# A nanobody against the ADP-ribose pyrophosphatase YjhB

Target, the NUDIX-family enzyme YjhB from Phyllobacteriaceae: MVISLIHGVSVICRRDGRFLLVERGREPWKGWLAFPGGSLEEGETPVEAARRELMEETGLLAEKLTHFTTVDLSQDSGSAYDTSYYLAVYRADGVTGDAVAADDAAAILWLDLMEMARAKITESTLIVARQVAHLDEGMQ

Starting nanobody: DVQLQESGGGLVQAGGSLRLSCAASGSFFGALNTGWWRQAPGKEREFVARIDYFGKTELADSVKGRFTISIDSAENTLALQMNRLKPEDTAVYYCFASKGGNYWGQGTQVTVSS

Folding the sequences together gives this model.
């Protein structure tokens, strides 16, 4: 695995076939749905950031956060300028509490893939959600 | 397949303001690593500002407190608000986006007279 500087994190929570999404309250993507997440703070590991952002935006606690994938949001290869942005996506297990929108989140929604496909949702969020559902379906 | 087009450049007196705009075809800003760079005559192209997926901004030290970068997702545009302009800000300003490749606009000239 190539070690890269991680700039941001997102957290996947899935219950009864539905994904936890937040409606973004600020630009970019104001009014769009995405996974809970945010940028790393100084001195923070990606998993620490994932736990913090989940709590700040939703009030939820997870017993376990497992790295699921790292997304290159710049989709850049070979640039002469530093344009890289890496998003580490974590899957949450043992999640307790009732989600309540907080911080930069305007609303909290639990949607299945069909509802997500019809929603105003970032493309990266929908792609990752489909990957998770495919994996979960294959475990049957 | 992203095409970027800058607008809003021009001639302005020192202390004045300009707002640059960058329109993208075929994709949304905000999901891209996007920003502004500039190049003065005889100098290397230099970083001005960028904005990330979560809205965290980074500005070059020379423009902090004077320039603001923003995205309008509804209009699919990236903007650079430039206040308290100085002659040293004179340059061609380029919009930049990275989405499956590196894309640059053609540039817009900003000239600040003393």
């Amino acid at each position: 695995m190539v070690i890269s500087l991680i700039h941001g994190v997102s957290v996947i929570c899935r219950r009864d076939g539905r994904f936890l999404l937040v409606e973004r309250g600020r630009e970019p993507w104001k009014g769009w749905l995405a996974f809970p997440g945010g940028s790393l703070e100084e001195g923070e590991t990606p998993v620490e950031a994932a736990r913090r952002e989940l709590m700040e935006e939703t009030g939820l606690l997870a017993e376990k956060l497992t790295h699921f994938t790292t997304v290159d949001l710049s989709q850049d290869s070979g640039s002469a300028y530093d344009t890289s942005y890496y998003l580490a996506v974590y899957r949450a297990d043992g999640v307790t509490g009732d989600a309540v929108a907080a911080d930069d989140a305007a609303a909290i929604l639990w949607l299945d893939l069909m509802e997500m496909a019809r929603a105003k949702i970032t493309e990266s969020t929908l792609i990752v959600a489909r990957q998770v559902a495919h994996l979960d379906e294959g475990m049957q | 397949d992203v095409q970027l087009q800058e607008s809003g450049g021009g001639l302005v007196q020192a202390g004045g303001s300009l707002r640059l705009s960058c329109a993208a075809s075929g994709s949304f800003f905000g999901a891209l690593n996007t920003g502004w760079w500039r190049q003065a005559p005889g100098k290397e192209r230099e970083f001005v500002a960028r904005i990330d997926y979560f809205g965290k901004t980074e500005l070059a030290d020379s423009v902090k407190g004077r320039f603001t970068i923003s995205i309008d997702s509804a209009e699919n545009t990236l903007a650079l608000q430039m206040n308290r302009l100085k002659p040293e800000d004179t340059a061609v300003y380029y919009c930049f986006a990275s989405k499956g490749g590196n894309y640059w606009g053609q540039g817009t000239q900003v000239t600040v007279s003393s």

The site spanned the target's strands, including G37, G38, V71, Y85 and L87, and a helix bearing E123, S124, I127 and V128. Loops contributed W29, T122 and much of the stretch from L73 to S84.

Structures and the effects of substitutions were inferred from computer predictions, not measured. Residues are numbered sequentially along each chain, not by an antibody scheme. Each variant was made from, and compared with, the best nanobody so far, called the reference.

## 1. Positions 31 and 55

Substituting A to S at position 31 in CDR1 and G to E at position 55 in CDR2 gave a poorer predicted binder. Neither it nor the starting design was placed reliably on the target, so contacts offered no explanation.

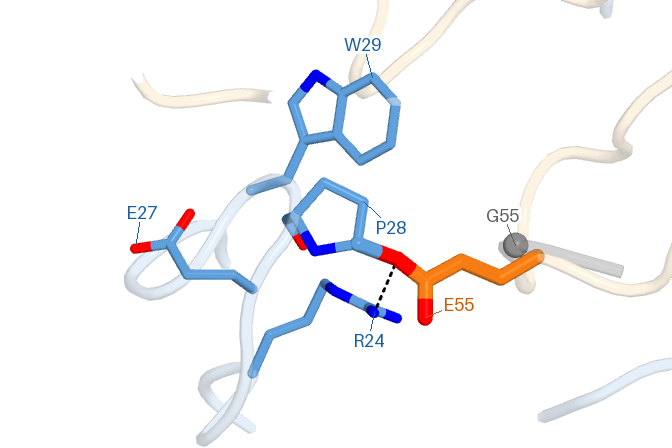
G to E at position 55 near target R24, E27, P28 and W29, with the old residue gray, the new orange and the target blue. In every panel, a dashed line is a polar contact in that particular model; the discussion ignores those that don't recur across predictions.

## 2. Position 33

With N to D at position 33 in CDR1, the nanobody was a poorer predicted binder. The substitution added negative charge with little change in shape, but its surroundings remained uncertain.

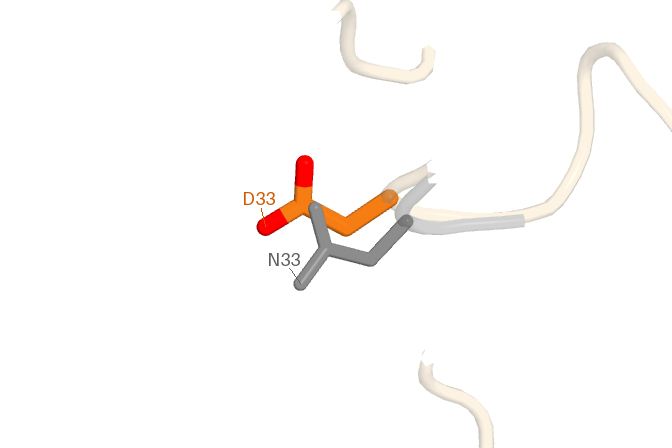
N to D at position 33, with the old binder laid onto the new pose.

## 3. Positions 54 and 98

F to L at position 54 in CDR2 and S to Q at position 98 in CDR3 made a poorer predicted binder. No dependable pose showed whether the lost ring or the longer polar side chain mattered.

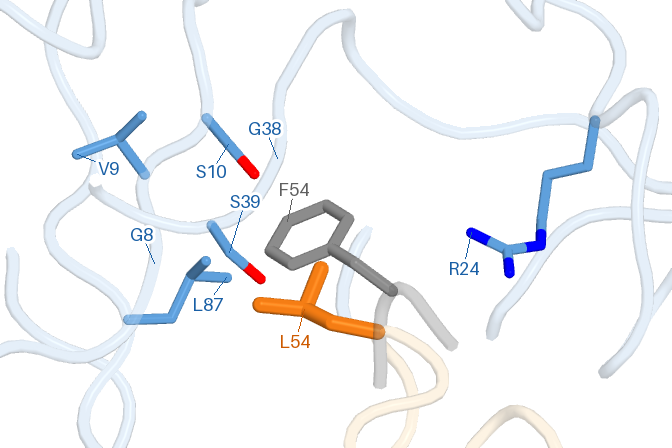
F to L at position 54 near target G8, R24, G38 and L87.

## 4. Positions 53 and 56

The variant with Y to S at position 53 and K to S at position 56 was a poorer predicted binder. CDR2 lost an aromatic ring and a positive charge, again without trustworthy contacts to interpret.

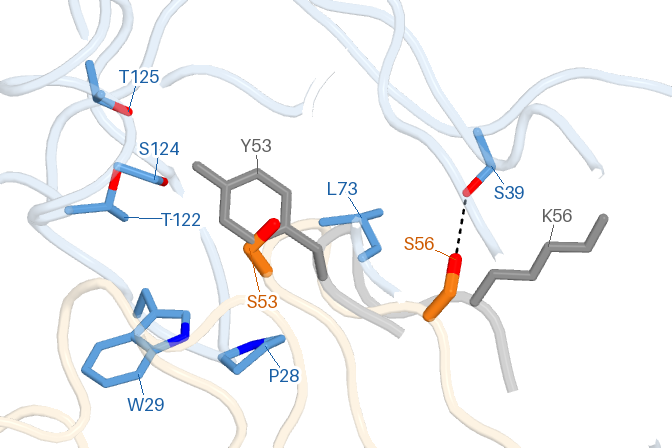
Y to S at position 53 and K to S at position 56, with target W29, S39, L73 and T122.

## 5. Position 99

K to S at position 99 in CDR3 produced a better predicted binder, which became the reference. A credible pose emerged, with binder S99 grazing target L73 and E123. Such light contact suggested that removing the long, charged lysine mattered more than anything serine added.

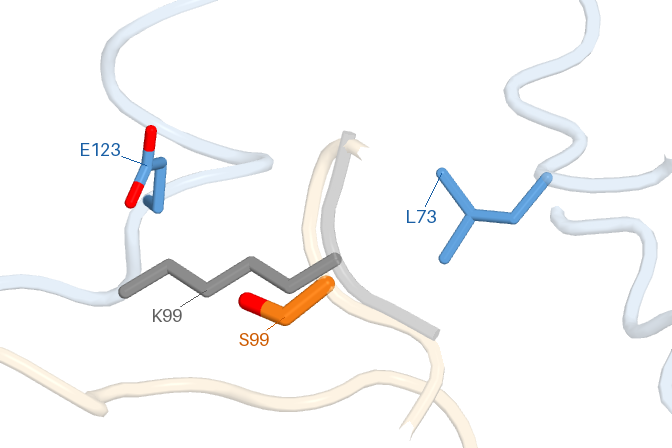
K to S at position 99 near target L73 and E123, with the old binder laid onto the new pose.

## 6. Position 54

After F to Q at position 54 in CDR2, the nanobody was a far poorer predicted binder. The phenylalanine had rested against target G8, G37, G38 and L87, whereas the variant had no reliable placement. Glycines leave backbone accessible, and a flat, nonpolar ring probably covered this patch better than a polar amide could.

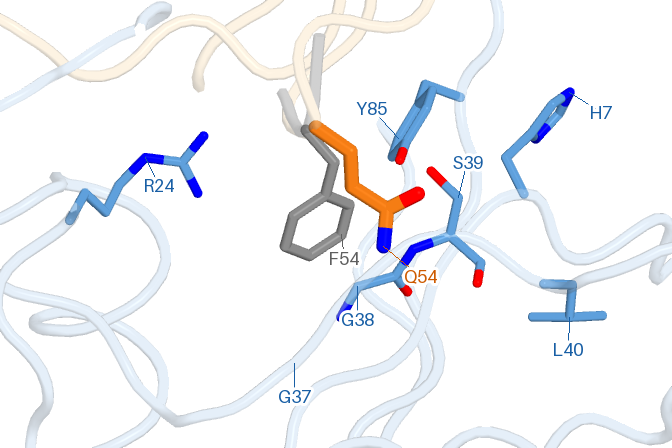
F to Q at position 54, laid onto the earlier pose near target R24, G37, G38 and Y85.

## 7. Positions 55 and 101

Combining G to Y at position 55 in CDR2 with G to A at position 101 in CDR3 gave a far poorer predicted binder. The glycines had brushed target P28 and L73, respectively, and the pose now became uncertain. Added bulk or reduced backbone freedom at either position could have been responsible.

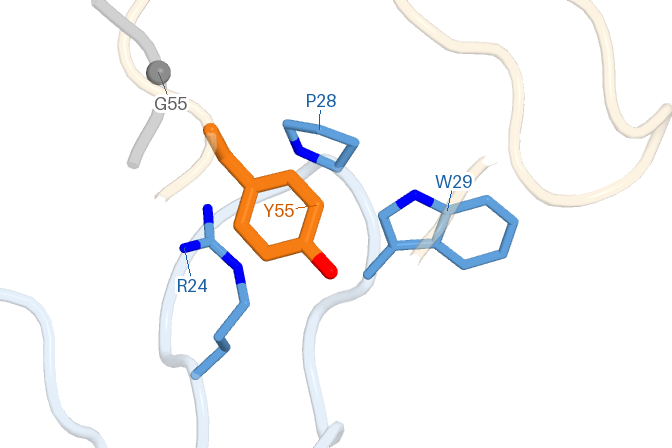
G to Y at position 55 near target R24, P28 and W29.

## 8. Positions 50 and 56

R to P at position 50 and K to R at position 56, both in CDR2, yielded a far poorer predicted binder. Binder R50 had lightly met target H7 and S84, while binder K56 skimmed target S39 and L40. The variant lacked a dependable pose. Proline may have distorted the backbone, but it was not tested alone.

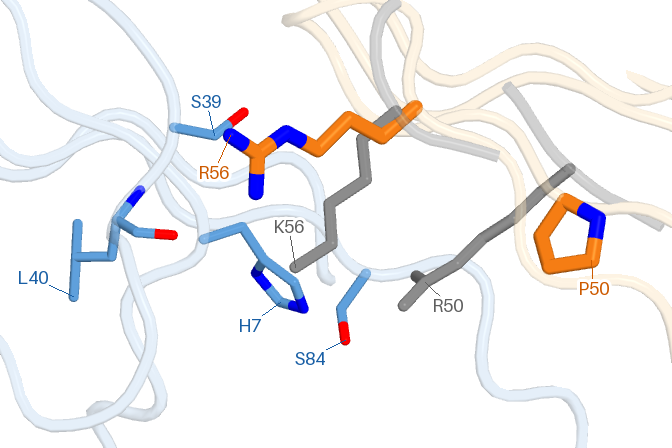
R to P at position 50 and K to R at position 56, laid onto the earlier pose near target H7, S39, L40 and S84.

## 9. Position 100

The variant with G to F at position 100 in CDR3 was a better predicted binder and became the reference. Glycine had only grazed target L73, whereas the ring lay against target V71, S124, I127 and V128, plausibly burying a largely hydrophobic patch.

The pose also shifted. Binder N33 gained a hydrogen bond to the target's L73 backbone, while binder L32 and Y53 lost their packing against target Y85.

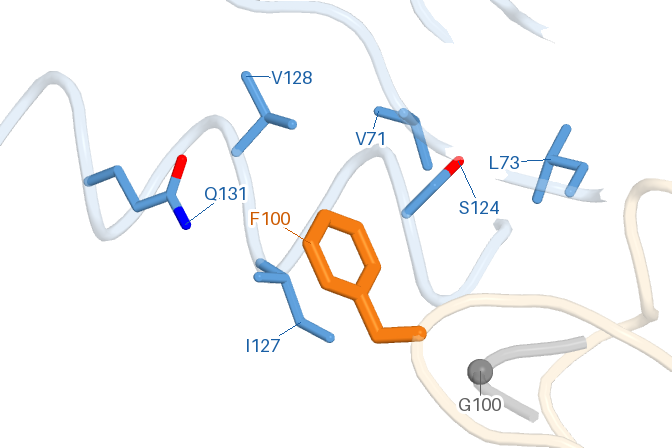
G to F at position 100 near target V71, S124, I127 and V128.

## 10. Positions 32 and 34

In CDR1, L to V at position 32 and T to H at position 34 made a poorer predicted binder. The shorter valine kept leucine's contact with target L73 but not with T122 or S124. Histidine reached target W29, where threonine had lacked a steady partner, but binder Y53 lost its packing against target W29 and A34. The new contacts apparently did not repay the losses.

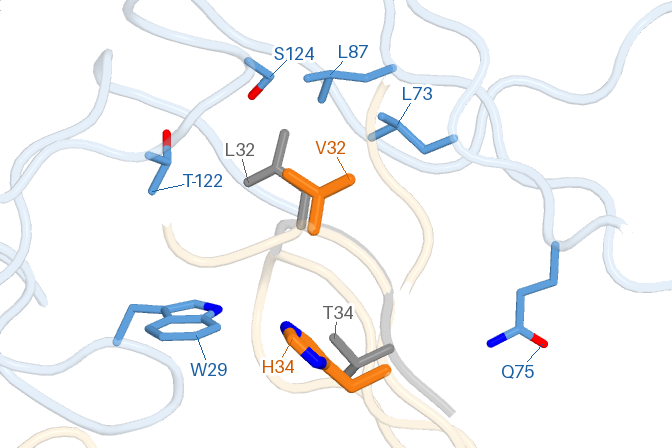
L to V at position 32 and T to H at position 34, with target W29, L73, T122 and S124.

## 11. Positions 33 and 53

N to L at position 33 in CDR1 and Y to F at position 53 in CDR2 gave a better predicted binder, and both were carried forward. Leucine traded asparagine's hydrogen bond to the target's L73 backbone for packing against target L73 and Y85. Phenylalanine retained tyrosine's packing with target R24, W29, A34 and T122, though a backbone hydrogen bond to R24 disappeared.

Elsewhere, binder N102 and W104 gained hydrogen bonds to the target's S74 backbone and D76, respectively. Better nonpolar contact was a plausible cause, but neither substitution was isolated.

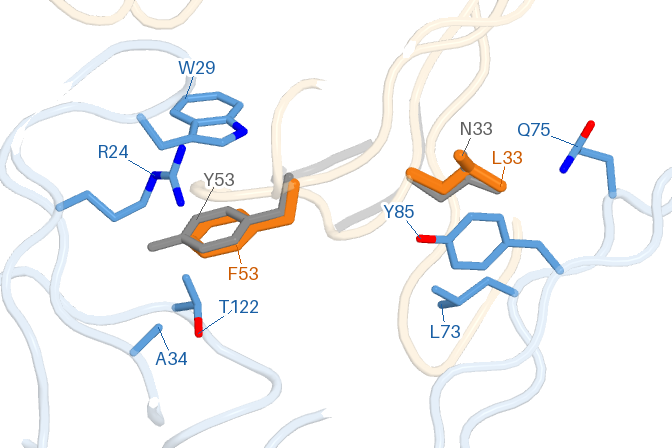
N to L at position 33 and Y to F at position 53, with target R24, W29, L73 and Y85.

## 12. Position 30

G to F at position 30 in CDR1 left predicted binding about the same, and the reference stood. Glycine had lain loosely beside target W29, W32 and T122. Phenylalanine hydrogen-bonded to target W29 through its backbone, but its ring found no steady packing partner.

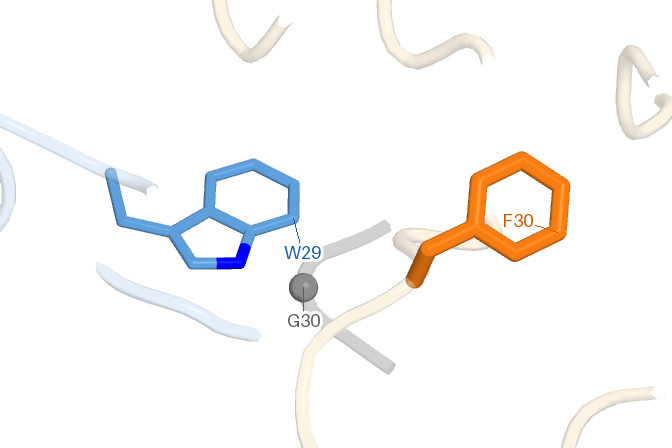
G to F at position 30 near target W29, with the old binder laid onto the new pose.

## 13. Position 33

With L to Q at position 33, the variant was a poorer predicted binder. Glutamine still met target Y85 but no longer L73, and binder N102 and W104 lost contacts with target D76. This suggested that a nonpolar side chain better suited the space between target L73 and Y85.

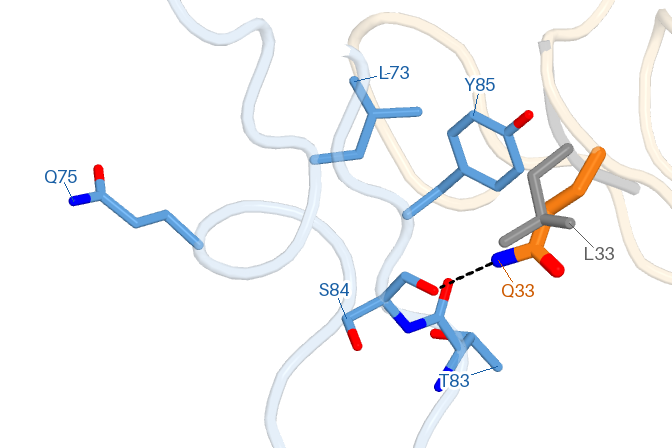
L to Q at position 33 near target L73, Q75 and Y85.

## 14. Positions 30 and 56

G to I at position 30 and K to H at position 56 produced a comparable predicted binder, and neither was kept. Isoleucine turned glycine's glancing contacts with target W29, W32 and T122 into packing, while histidine, like lysine, only skimmed target S39. Hydrogen bonds lost by binder R50 and S73 may have offset any gain.

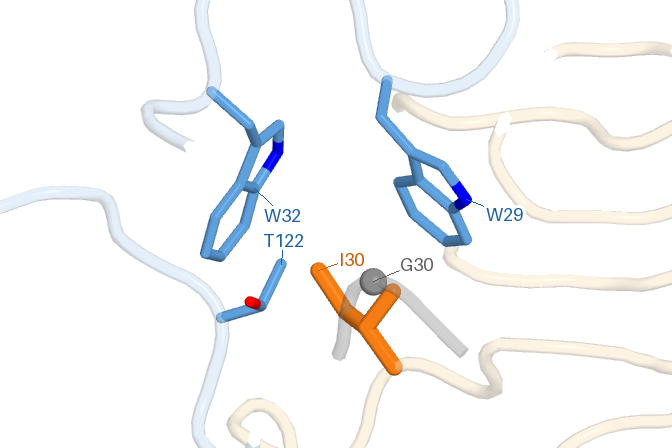
G to I at position 30 near target W29, W32 and T122.

## 15. Positions 33 and 100

Pairing L to D at position 33 with F to G at position 100 made a far poorer predicted binder, with no reliable placement. Leucine had covered target L73 and Y85, and phenylalanine the patch around target V71 and I127. Putting charge at one nonpolar surface and uncovering another were both plausible causes.

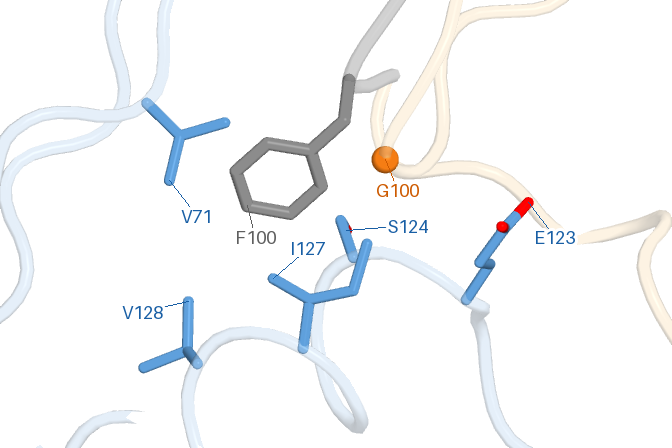
F to G at position 100 near target V71, S124, I127 and V128.

## 16. Position 52

D to E at position 52 in CDR2 resulted in a poorer predicted binder. Glutamate preserved aspartate's packing and hydrogen bond with target Y85 and added a bond to target S39, so local contacts did not explain the outcome. More distant losses, between binder W37 and target Y81 and between binder N102 and target S74 and D76, may have mattered.

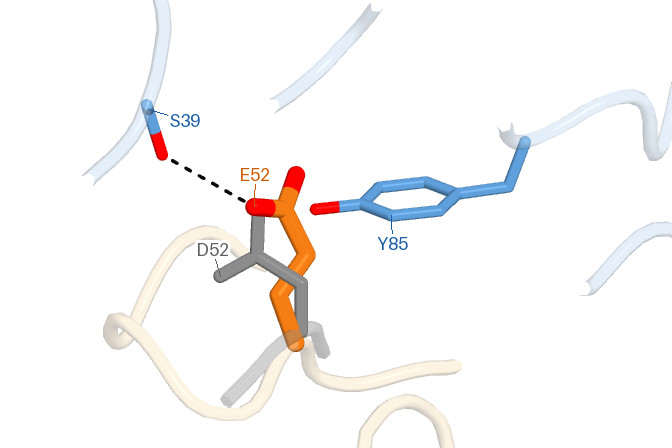
D to E at position 52 near target S39 and Y85.

## 17. Positions 29 and 30

The variant with F to S at position 29 and G to F at position 30 was a better predicted binder and became the reference. Binder F29 had leaned on target W32. Serine instead nestled against target W29 and T122 and hydrogen-bonded to target E123 and S124, largely through backbone atoms. Binder F30 exchanged glycine's loose contacts for packing against target E123, and binder F28 reached target W29.

Because F30 alone had changed little, the gain appeared to depend on serine, at least in this pairing. Its small size may have let CDR1 approach the start of the target's helix.

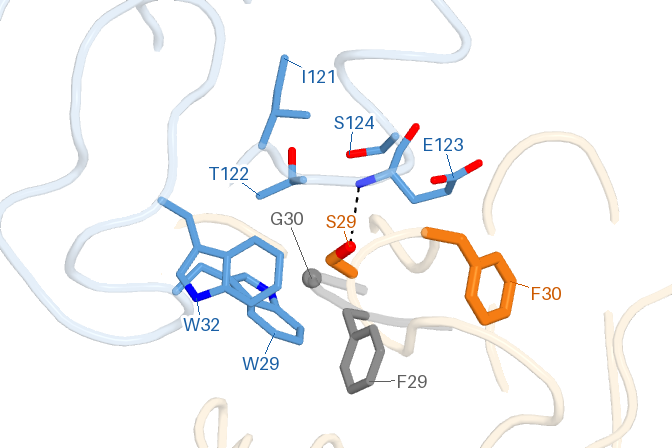
F to S at position 29 and G to F at position 30, with target W29, W32, T122, E123 and S124.

## The final design and what the target favored

Variant 17 was the best overall and a far better predicted binder than the start. It carried the new residues S29, F30, L33, F53, S99 and F100.

Final nanobody: DVQLQESGGGLVQAGGSLRLSCAASGSFSFALLTGWWRQAPGKEREFVARIDFFGKTELADSVKGRFTISIDSAENTLALQMNRLKPEDTAVYYCFASSFGNYWGQGTQVTVSS

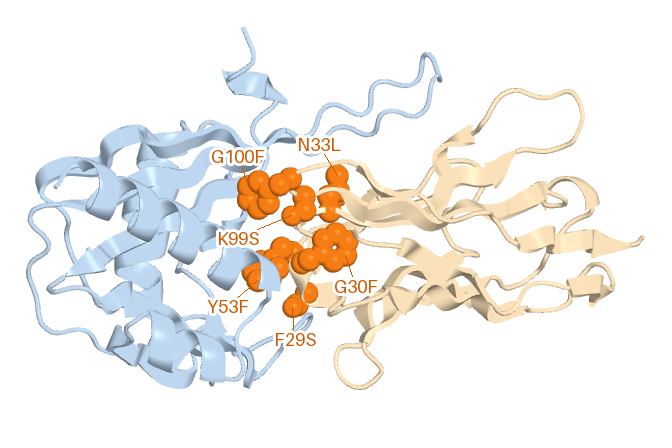
The final complex, with the target pale blue, the binder pale orange and side chains that differ from the start as orange spheres.

The predictions favored a nonpolar core of binder side chains: an aromatic ring at position 100 against target V71, I127 and V128, another at 54 over target G37, G38 and L87, and leucines at 32 and 33 around target L73. A ring at binder position 53 covered target R24, W29, A34 and T122.

Around this core, they favored small polar binder residues: serine at 29 beside the helix backbone, serine over lysine at 99, and aspartate over glutamate at 52. Binder framework residues W37, F47 and W104 lined the target loop containing S77 and Y81, but were never varied.

The predictions disfavored polar replacements at binder positions 33 and 54. Proline at 50, valine at 32 and larger residues at 55 or 101 also fared poorly, though only tested in pairs. An added contact did not reliably improve predicted binding when others were lost elsewhere.